The target is the UPF0178 protein Rsph17025_3122 from Cereibacter sphaeroides: MAELYIDADACPVKAEAERVAVRHGARMYLVSNGGIRPPAHPLVESVFVPEGPDAADKWIADRAGTGDVVVTSDIPLAAKAVAAGALVVKPNGETLTTANIGNALATRDLMADLRSADPFRQGGGRPFSRADRSRFLDALERAMRKAAEAARDAGQDEAGT

The starting design is a 78-residue minibinder: QRYAFMTRKELFSLLYDLAMESRDIEEYDERFDAFLEEGGGEPAIAKAFGISEDELDSYFIDAWFAKEDEVEARRRAQ

Computed backbone of the complex, before any changes:
């Protein structure tokens, strides 16, 4: 069964993610350190983690695996989730996979170095657009379908006769 | 170009047709923007159908998902 994990701190697509999860009948976890309005839908669960630099990352990384989808813009979390077999979709609609995660990590490290050398530089901070929302909805829909297929294939192999 | 006489069911069908004509979500988004522009903008279109802009966005996305469901059904049948 595909489950959806949302790194909910500063996430602009919680409502969009809920829409996709609900249409799939999938459980969705909103993981945050607080300030999230309680969800109304029974498939959506708020998970409160203590404030701290890696608490949400750890909670998600310990649980997400094959057949699951993770929504995050945190590249280190994305790398852990991909390594555990989960699919990762960024809020801007970009999908992260084993094929591209190394490049994403390298780009993130370069941007961190550039910001340290020039603290007034703004990296990757363009406004969230309607096109970004549409792309995210489509990307998440595709990831949920792919994750459900992976979960079925894994369950069939385990149950196999 | 006046949509004041179209039903909400006809709106969905129009958006579904736009989605079916589109290769991807980016092209669908462009066709939707053209539809909005021809009708005087998103607030004007929403008003013409007696819905909120949020409801109009829901029609937009639901029509896309309905098209993707049909495309997936055809793929699995082949």
């Amino acid at each position: 069964m595909a489950e959806l994990y949302i790194d909910a701190d500063a996430c602009p697509v919680k409502a969009e993610a809920e829409r996709v999860a609900v249409r799939h009948g999938a459980r969705m976890y909103l993981v945050s350190n607080g300030g999230i309005r309680p969800p109304a839908h029974p498939l959506v669960e708020s998970v409160f983690v203590p404030e701290g630099p890696d608490a949400a990352d750890k909670w998600i990384a310990d649980r997400a695996g094959t057949g699951d989808v993770v929504v995050t813009s945190d590249i280190p979390l994305a790398a852990k989730a991909v390594a555990a077999g989960a699919l990762v979709v960024k809020p801007n609609g970009e999908t992260l996979t084993t094929a591209n995660i190394g490049n994403a990590l390298a780009t993130r490290d370069l941007m961190a170095d550039l910001r340290s050398a020039d603290p007034f530089r703004q990296g990757g901070g363009r406004p969230f657009s309607r096109a970004d929302r549409s792309r995210f909805l489509d990307a998440l829909e595709r990831a949920m379908r792919k994750a459900a297929e992976a979960a079925r294939d894994a369950g069939q192999d385990e149950a196999g006769t | 170009q006046r949509y004041a006489f179209m039903t909400r069911k006809e709106l969905f069908s129009l958006l579904y047709d736009l989605a079916m004509e589109s290769r991807d979500i980016e092209e669908y988004d462009e066709r939707f923007d053209a539809f909005l522009e021809e009708g005087g903008g998103e607030p004007a279109i929403a008003k013409a159908f007696g819905i909120s802009e949020d409801e109009l966005d829901s029609y937009f996305i639901d029509a896309w998902f309905a098209k993707e469901d049909e495309v997936e059904a055809r793929r699995r049948a082949q």

The site is a helical surface rich in charge. The target's Arg19, Arg23, Arg130, Arg133 and Arg145 lie among its acidic Glu16, Asp138 and Glu141, with Val20 and Leu137 offering hydrophobic footholds. The binder meets it mainly through helix 4, helped by helices 2 and 3.

Every structure and every change in binding here is computed, not measured. Each step mutates the parent, the best binder so far, and the contact partners named belong to the target.

## Step 1: I25N, F65L

The binder's Ile25, in helix 2, rests against Ser134 and Asp138; its Phe65, in helix 4, against Arg23, Leu137 and Glu141. Are I25N and F65L together expected to increase affinity?

Prediction: No; a large decrease is expected, and the parent stays. No reliable bound arrangement emerges, so contacts cannot tell us which mutation matters.

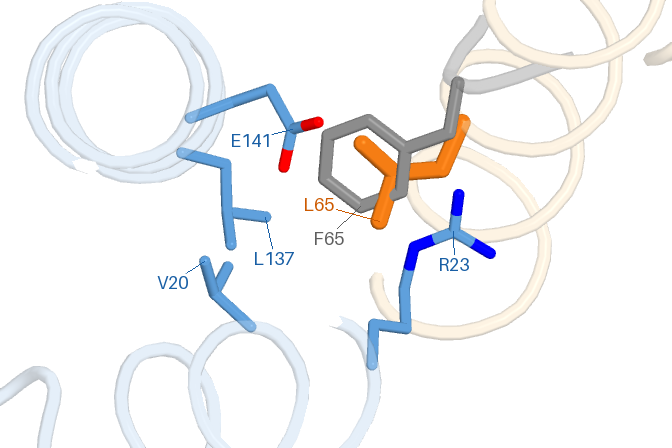
F65L beside the target's Val20, Arg23, Leu137 and Glu141, with the old side chain gray, the new one orange and target residues blue. Each close-up shows one of several predicted models, with close polar atoms joined by dashes; a bond that most other predictions lack is treated as absent in the text.

## Step 2: S58D, W64Y

In helix 4, Ser58 hydrogen-bonds to Arg19, and Trp64 to Asp138. True or false: the S58D/W64Y variant would outperform the parent.

Prediction: False, the two would tie, so the parent stays. Asp58 forms a salt bridge with Arg19, and Tyr64 hydrogen-bonds to Asp138 and Arg142, apparently an even trade.

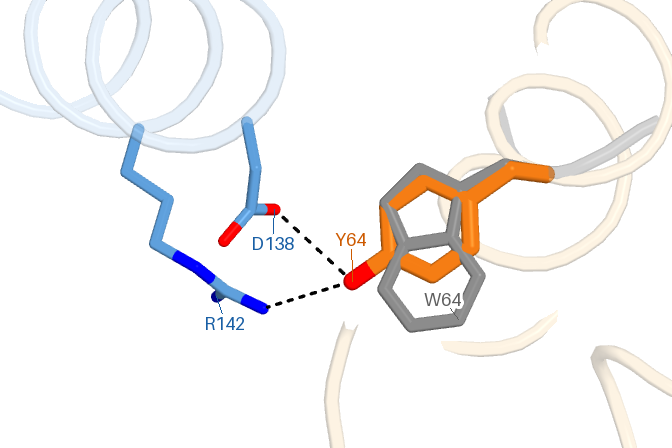
W64Y with the target's Asp138 and Arg142.

## Step 3: S58Y, E72Y, R76H

Ser58 bonds to Arg19, while farther along helix 4, Glu72 and Arg76 face like charges, Glu149 and Arg152. Claim: the S58Y/E72Y/R76H variant and the parent are predicted to bind about equally. True or false?

Prediction: True, about equally, and nothing is kept. Tyr58 leans on Arg19, Tyr72 on Arg145, and His76 has no lasting partner. Perhaps those peripheral repulsions cost little.

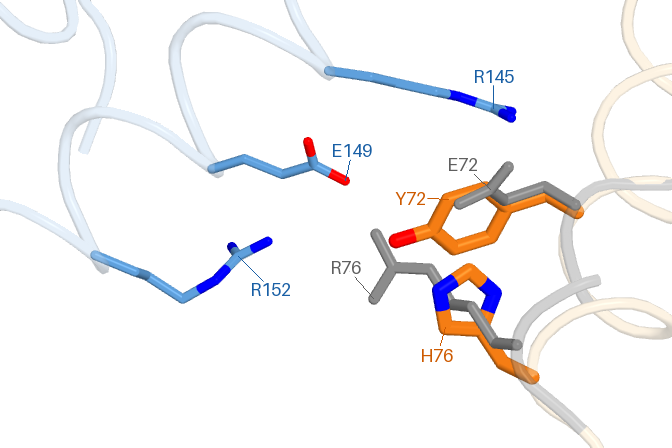
E72Y and R76H with the target's Arg145, Glu149 and Arg152.

## Step 4: F65L, E68N

Phe65 covers Leu137, and the binder's Glu68 pairs with Arg142 close to Asp138. Is the F65L/E68N variant expected to bind worse?

Prediction: No, about equally; the parent stays. Leu65 keeps the ring's partners and adds Arg19 and Val20, while Asn68 hydrogen-bonds to Glu141. Lost salt bridges and Trp64's parting from Asp138 may offset these gains.

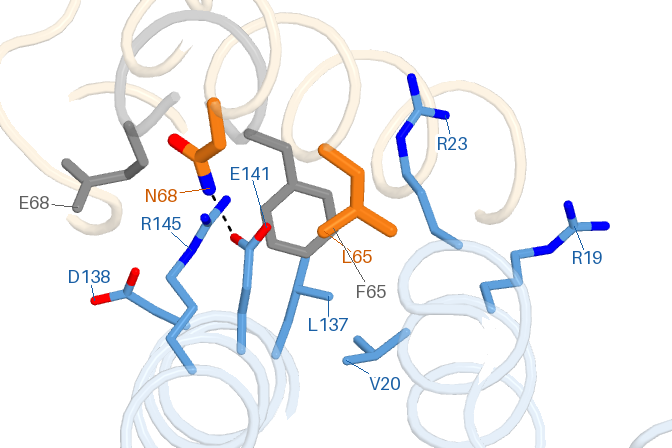
F65L and E68N with the target's Val20, Arg23, Leu137 and Glu141.

## Step 5: S58D, F65R

Ser58 bonds to Arg19, and Phe65 lies against Arg23 and Leu137. Are S58D and F65R expected to increase affinity?

Prediction: No; a decrease is expected, and both are dropped. Asp58 pairs with Arg133, while Arg65 reaches Asp138 but sits near Arg23. Since Asp58 is tolerated in step 2, the likelier problem is a positive charge replacing hydrophobic contact.

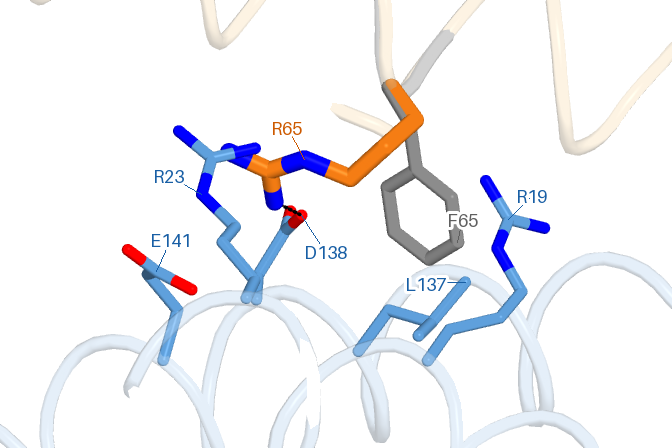
F65R with the target's Arg23, Leu137 and Asp138, the old binder laid onto the new pose.

## Step 6: E42S, S58L, E72D

Glu42, in helix 3, pairs with Arg130; Ser58 bonds to Arg19; Glu72 faces Glu149. True or false: the E42S/S58L/E72D variant would outperform the parent.

Prediction: False, it would underperform, so we discard it. Ser42 lets go of Arg130, and Leu58 touches Arg19 without hydrogen bonding. These losses may outweigh Asp72's new salt bridge to Arg145.

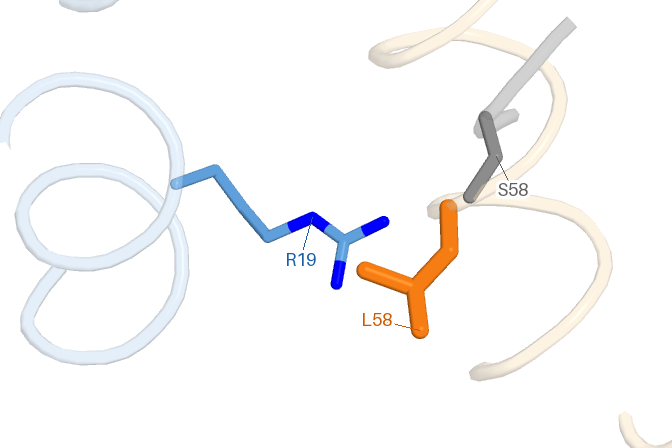
S58L with the target's Arg19.

## Step 7: D29Q

Asp29, in helix 2, only grazes Arg130, Ala131 and Ser134. Claim: D29Q leaves predicted binding about the same. True or false?

Prediction: True, and the parent stays. Gln29 settles against Arg130 and Ala131 and hydrogen-bonds to Ser134, but Ser58 loses a bond to Arg19, possibly cancelling the benefit.

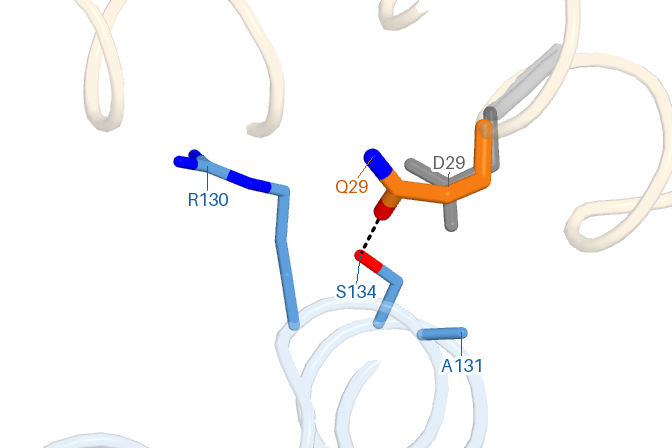
D29Q with the target's Arg130, Ala131 and Ser134.

## Step 8: I61M, E68D, D69W

Along helix 4, Ile61 contacts Arg19 and Leu137, Glu68 pairs with Arg142, and Asp69 with Arg23 and Arg145. Is the I61M/E68D/D69W variant expected to bind worse?

Prediction: Yes, far worse, and it is dropped. The binder cannot be placed with confidence. Reshaping a central hydrophobic contact while disturbing salt bridges may be too much at once.

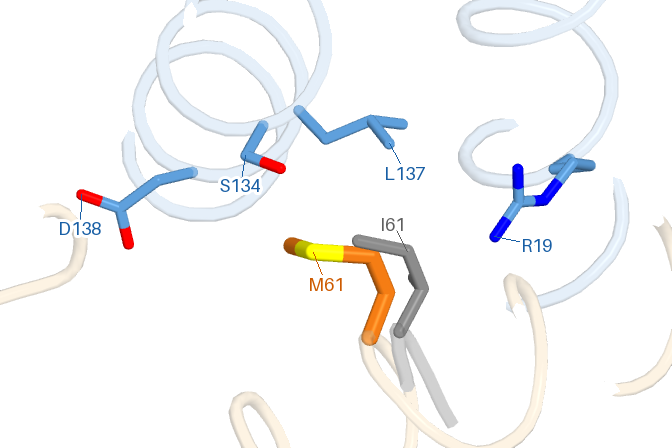
I61M with the target's Arg19, Ser134, Leu137 and Asp138.

## Step 9: D33E, D57W

Asp33, in helix 2, has no regular partner; Asp57, in helix 4, pairs with Arg130. Are D33E and D57W expected to increase affinity?

Prediction: Yes, an increase is expected, and this becomes the parent. Glu33 takes over the salt bridge to Arg130. Trp57 hydrogen-bonds to Glu16 and lies against Arg130, Arg133 and Leu137. Arginine's long chain and flat tip suit an aromatic ring, so the pair plausibly adds buried surface while preserving charge pairing.

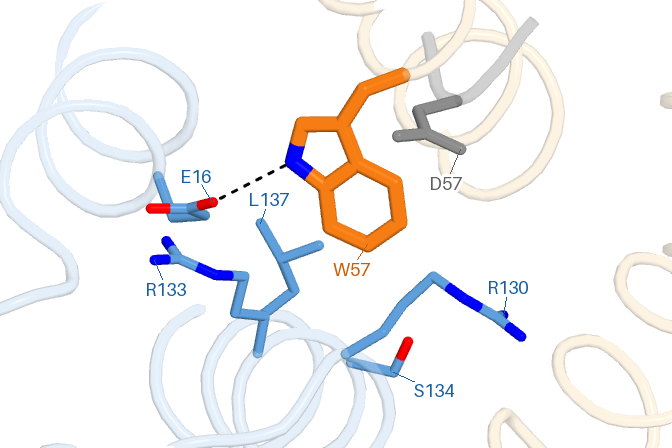
D57W with the target's Glu16, Arg130, Arg133 and Leu137.

## Step 10: E27D, D29H

In helix 2, Glu27 makes no lasting contact, and Asp29 now hydrogen-bonds to Ser134. True or false: the E27D/D29H variant would outperform the parent.

Prediction: False, the two would tie, and neither mutation is kept. Asp27 remains unengaged. His29 holds the Ser134 bond and touches Arg130, but Trp57 loses Glu16 and Arg133, perhaps evening the balance.

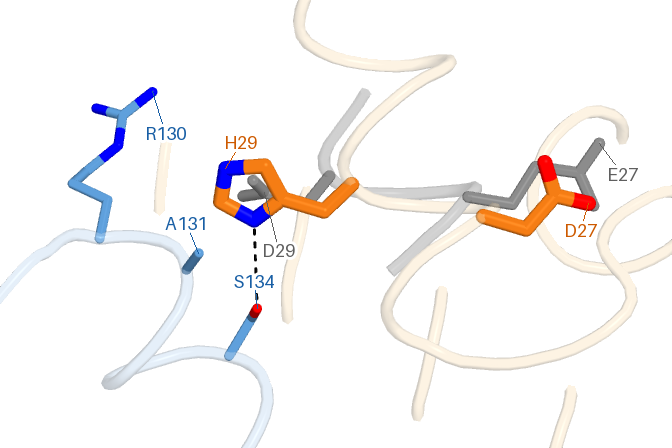
D29H and E27D with the target's Arg130, Ala131 and Ser134.

## Step 11: I25V, W57D

Ile25 touches Ser134 and Asp138, while Trp57 spans Glu16, Arg130, Arg133 and Leu137. Claim: the I25V/W57D variant and the parent are predicted to bind about equally. True or false?

Prediction: False; the variant is expected to bind worse, and the parent stays. Val25 keeps the same partners, while Asp57 forms salt bridges with Arg130 and Arg133. This suggests the ring is worth more than charge pairing here, though valine may share responsibility.

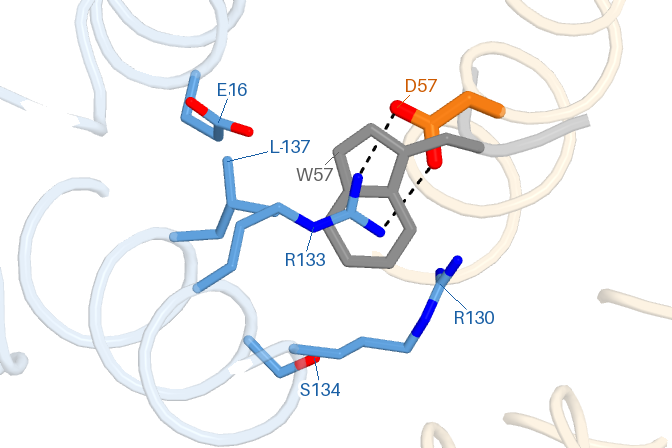
W57D with the target's Glu16, Arg130, Arg133 and Leu137.

## Step 12: F65I, D69Q

Phe65 contacts Val20, Arg23, Leu137 and Glu141; Asp69 pairs with Arg23 and Arg145 near Glu141. Is the F65I/D69Q variant expected to bind worse?

Prediction: No, slightly better, and both mutations carry forward. Ile65 retains Val20, Arg23 and Leu137, and Gln69 hydrogen-bonds to the backbone of Arg23. A compact hydrophobe may fit well here, but this step cannot divide the credit.

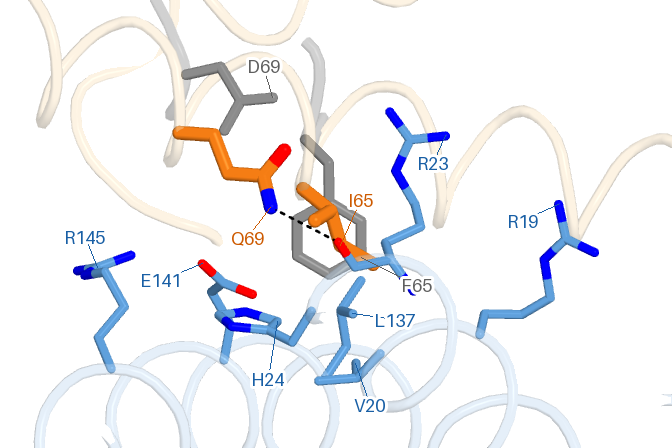
F65I and D69Q with the target's Val20, Arg23, Leu137 and Arg145.

## Step 13: E26D

Glu26, in helix 2, now just brushes Arg135. Is shortening it with E26D expected to increase affinity?

Prediction: No; no change is expected, so Glu26 stays. Asp26 forms a salt bridge with Arg135 while the binder's Glu42 loses its own to Arg130, which looks like an even exchange.

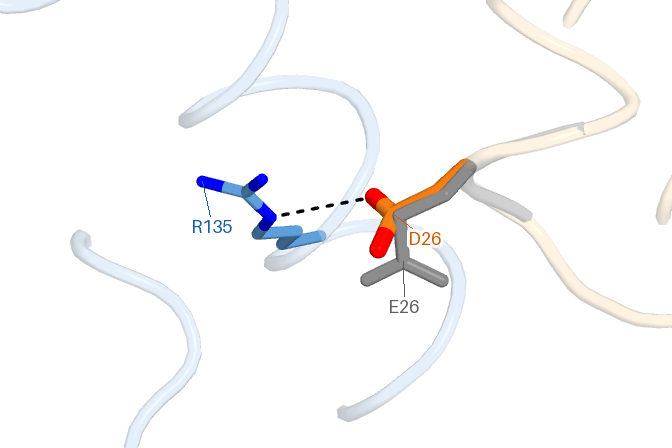
E26D with the target's Arg135.

## Step 14: F60S

Phe60, in helix 4, rests on Leu137. True or false: the F60S variant would outperform the parent.

Prediction: False, it would underperform by a wide margin, and Phe60 stays. Ser60 has no stable contact with the target. That loss hardly explains so large an effect; the ring may also support the binder's own fold.

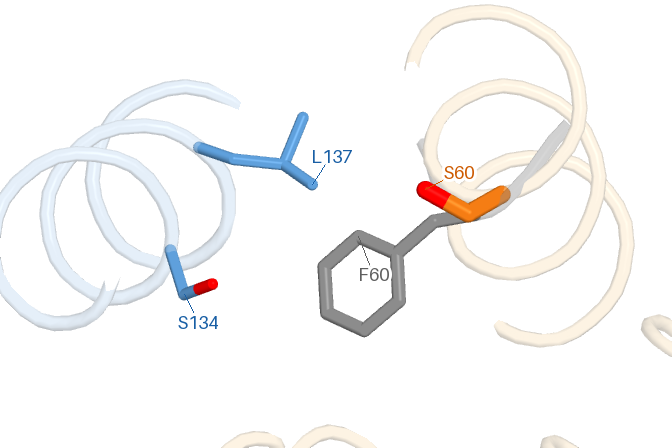
F60S with the target's Ser134 and Leu137.

## Step 15: I25N, D29F, E72D

Ile25 touches Ser134 and Asp138, Asp29 bonds to Ser134, and Glu72 faces Glu149. Claim: the I25N/D29F/E72D variant matches the parent in predicted binding. True or false?

Prediction: False; it is expected to bind better and becomes the parent. Asn25 supplies the Ser134 hydrogen bond, Phe29 covers Arg130, Ala131 and Ser134, and Asp72 touches Arg145. Binder positions 25 and 29 seem to swap polar and hydrophobic roles, which may be why I25N fares differently here than in step 1.

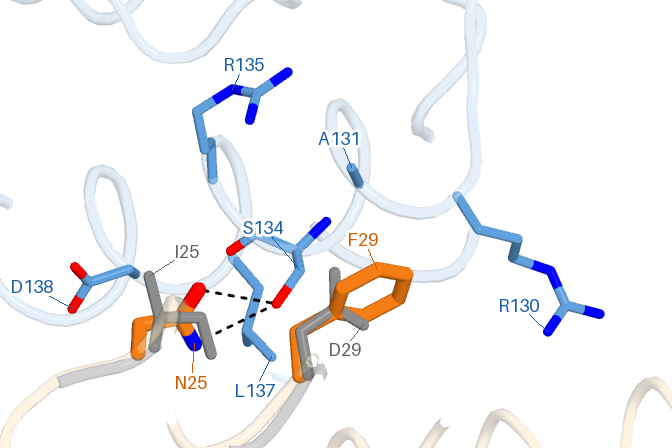
I25N and D29F with the target's Arg130, Ala131, Ser134 and Asp138.

## Step 16: E42D

Glu42 reaches from helix 3 to pair with Arg130. Is the shorter E42D variant expected to bind worse?

Prediction: No, about equally, and the parent stays. Asp42 makes the same salt bridge, probably because the flexible arginine accommodates either length.

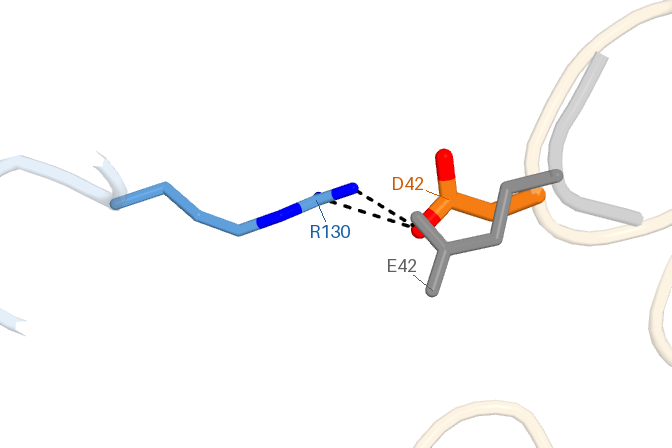
E42D with the target's Arg130.

## Step 17: Q69D

The binder's Gln69 now only skims Arg23, His24 and Glu141. Is Q69D, a return to the starting residue, expected to increase affinity?

Prediction: Yes, a slight increase is expected, and we carry it forward. Asp69 restores a salt bridge to Arg23, the likely source of the gain. By inference, step 12 probably owes more to F65I than to D69Q.

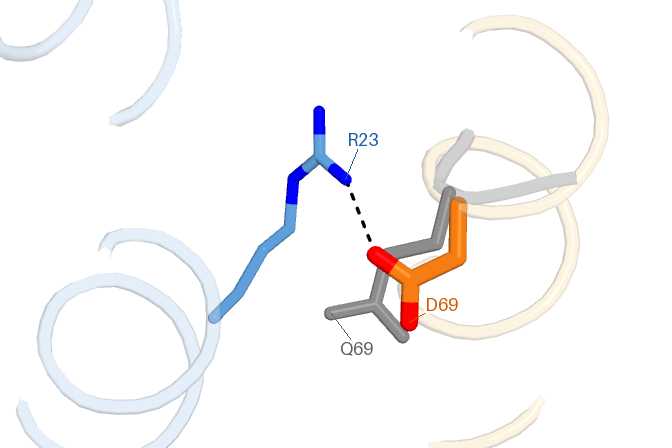
Q69D with the target's Arg23, the old binder laid onto the new pose.

## Step 18: N25K, W57Q, D62I

Asn25 bonds to Ser134, Trp57 lies against Arg130 and Arg133, and Asp62, in helix 4, pairs with Arg19. True or false: the N25K/W57Q/D62I variant would outperform the parent.

Prediction: False, it would fall far behind, and the parent stays. No dependable complex emerges. Disturbing several anchors together is a plausible cause, though none can be singled out.

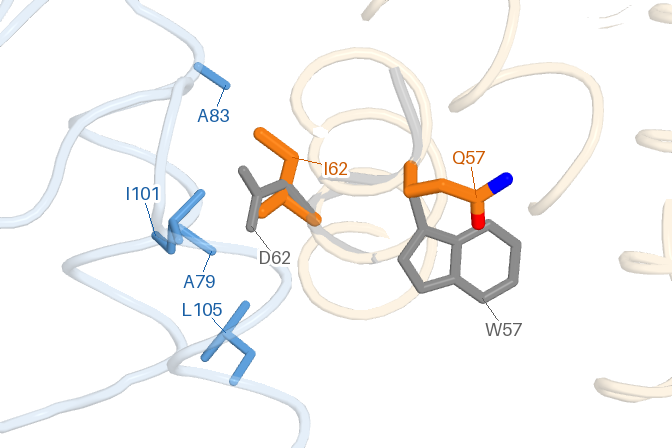
D62I and W57Q with the target's Ala79, Ala83, Ile101 and Leu105, the old binder laid onto the new pose.

## Step 19: N25L

Asn25 hydrogen-bonds to Ser134 and touches Asp138. Claim: the N25L variant and the parent are predicted to bind about equally. True or false?

Prediction: False; the variant is expected to bind far worse and is dropped. Its placement is uncertain. Leucine cannot make the side-chain hydrogen bond, but neither can the earlier isoleucine, so either leucine's shape fits poorly or the bond may matter more once Phe29 replaces Asp29.

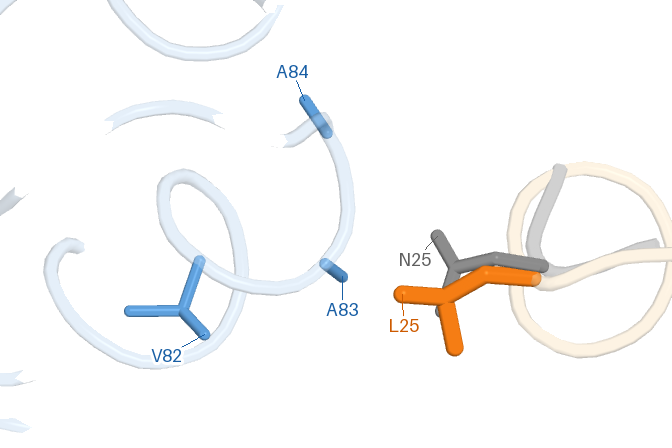
N25L with the target's Val82, Ala83 and Ala84, the old binder laid onto the new pose.

## What the target wants

The best design comes from step 17 and is predicted to bind far better than the start. It carries I25N, D29F, D33E, D57W, F65I and E72D: QRYAFMTRKELFSLLYDLAMESRDNEEYFERFEAFLEEGGGEPAIAKAFGISEDELWSYFIDAWIAKEDEVDARRRAQ

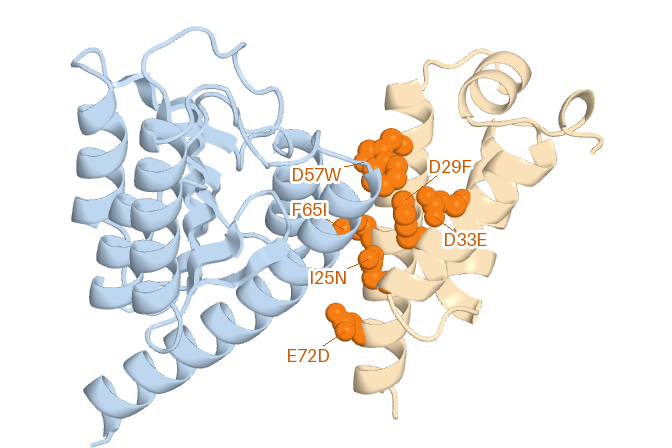
The whole final complex, with the target pale blue, the binder pale orange and side chains that differ from the start as orange spheres.

Charged as this site is, the predictions favor a binder with an aromatic and hydrophobic center. The binder's Phe29 and Trp57 cover the target's surface around Arg130 and Ser134, although neither is tested alone. Binder Phe60, Ile61 and Trp64 gather around the target's Ser134 and Leu137, and position 65 suits a hydrophobe such as isoleucine against Val20 and Arg23.

Around that center, they favor well-placed polar groups. With Phe29 present, binder position 25 suits an asparagine that hydrogen-bonds to Ser134. Acids at binder positions 42, 62, 69 and 72 meet the target's Arg130, Arg19, Arg23 and Arg145; either acid serves at 42, and aspartate is slightly preferred to glutamine at 69.

The clearest things to avoid are serine at binder position 60 and, alongside Phe29, leucine at 25. Combined mutations also argue against arginine at 65 and against giving up Trp57. An extra salt bridge or hydrogen bond often leaves predicted binding unchanged, so weigh each new contact against what is lost elsewhere.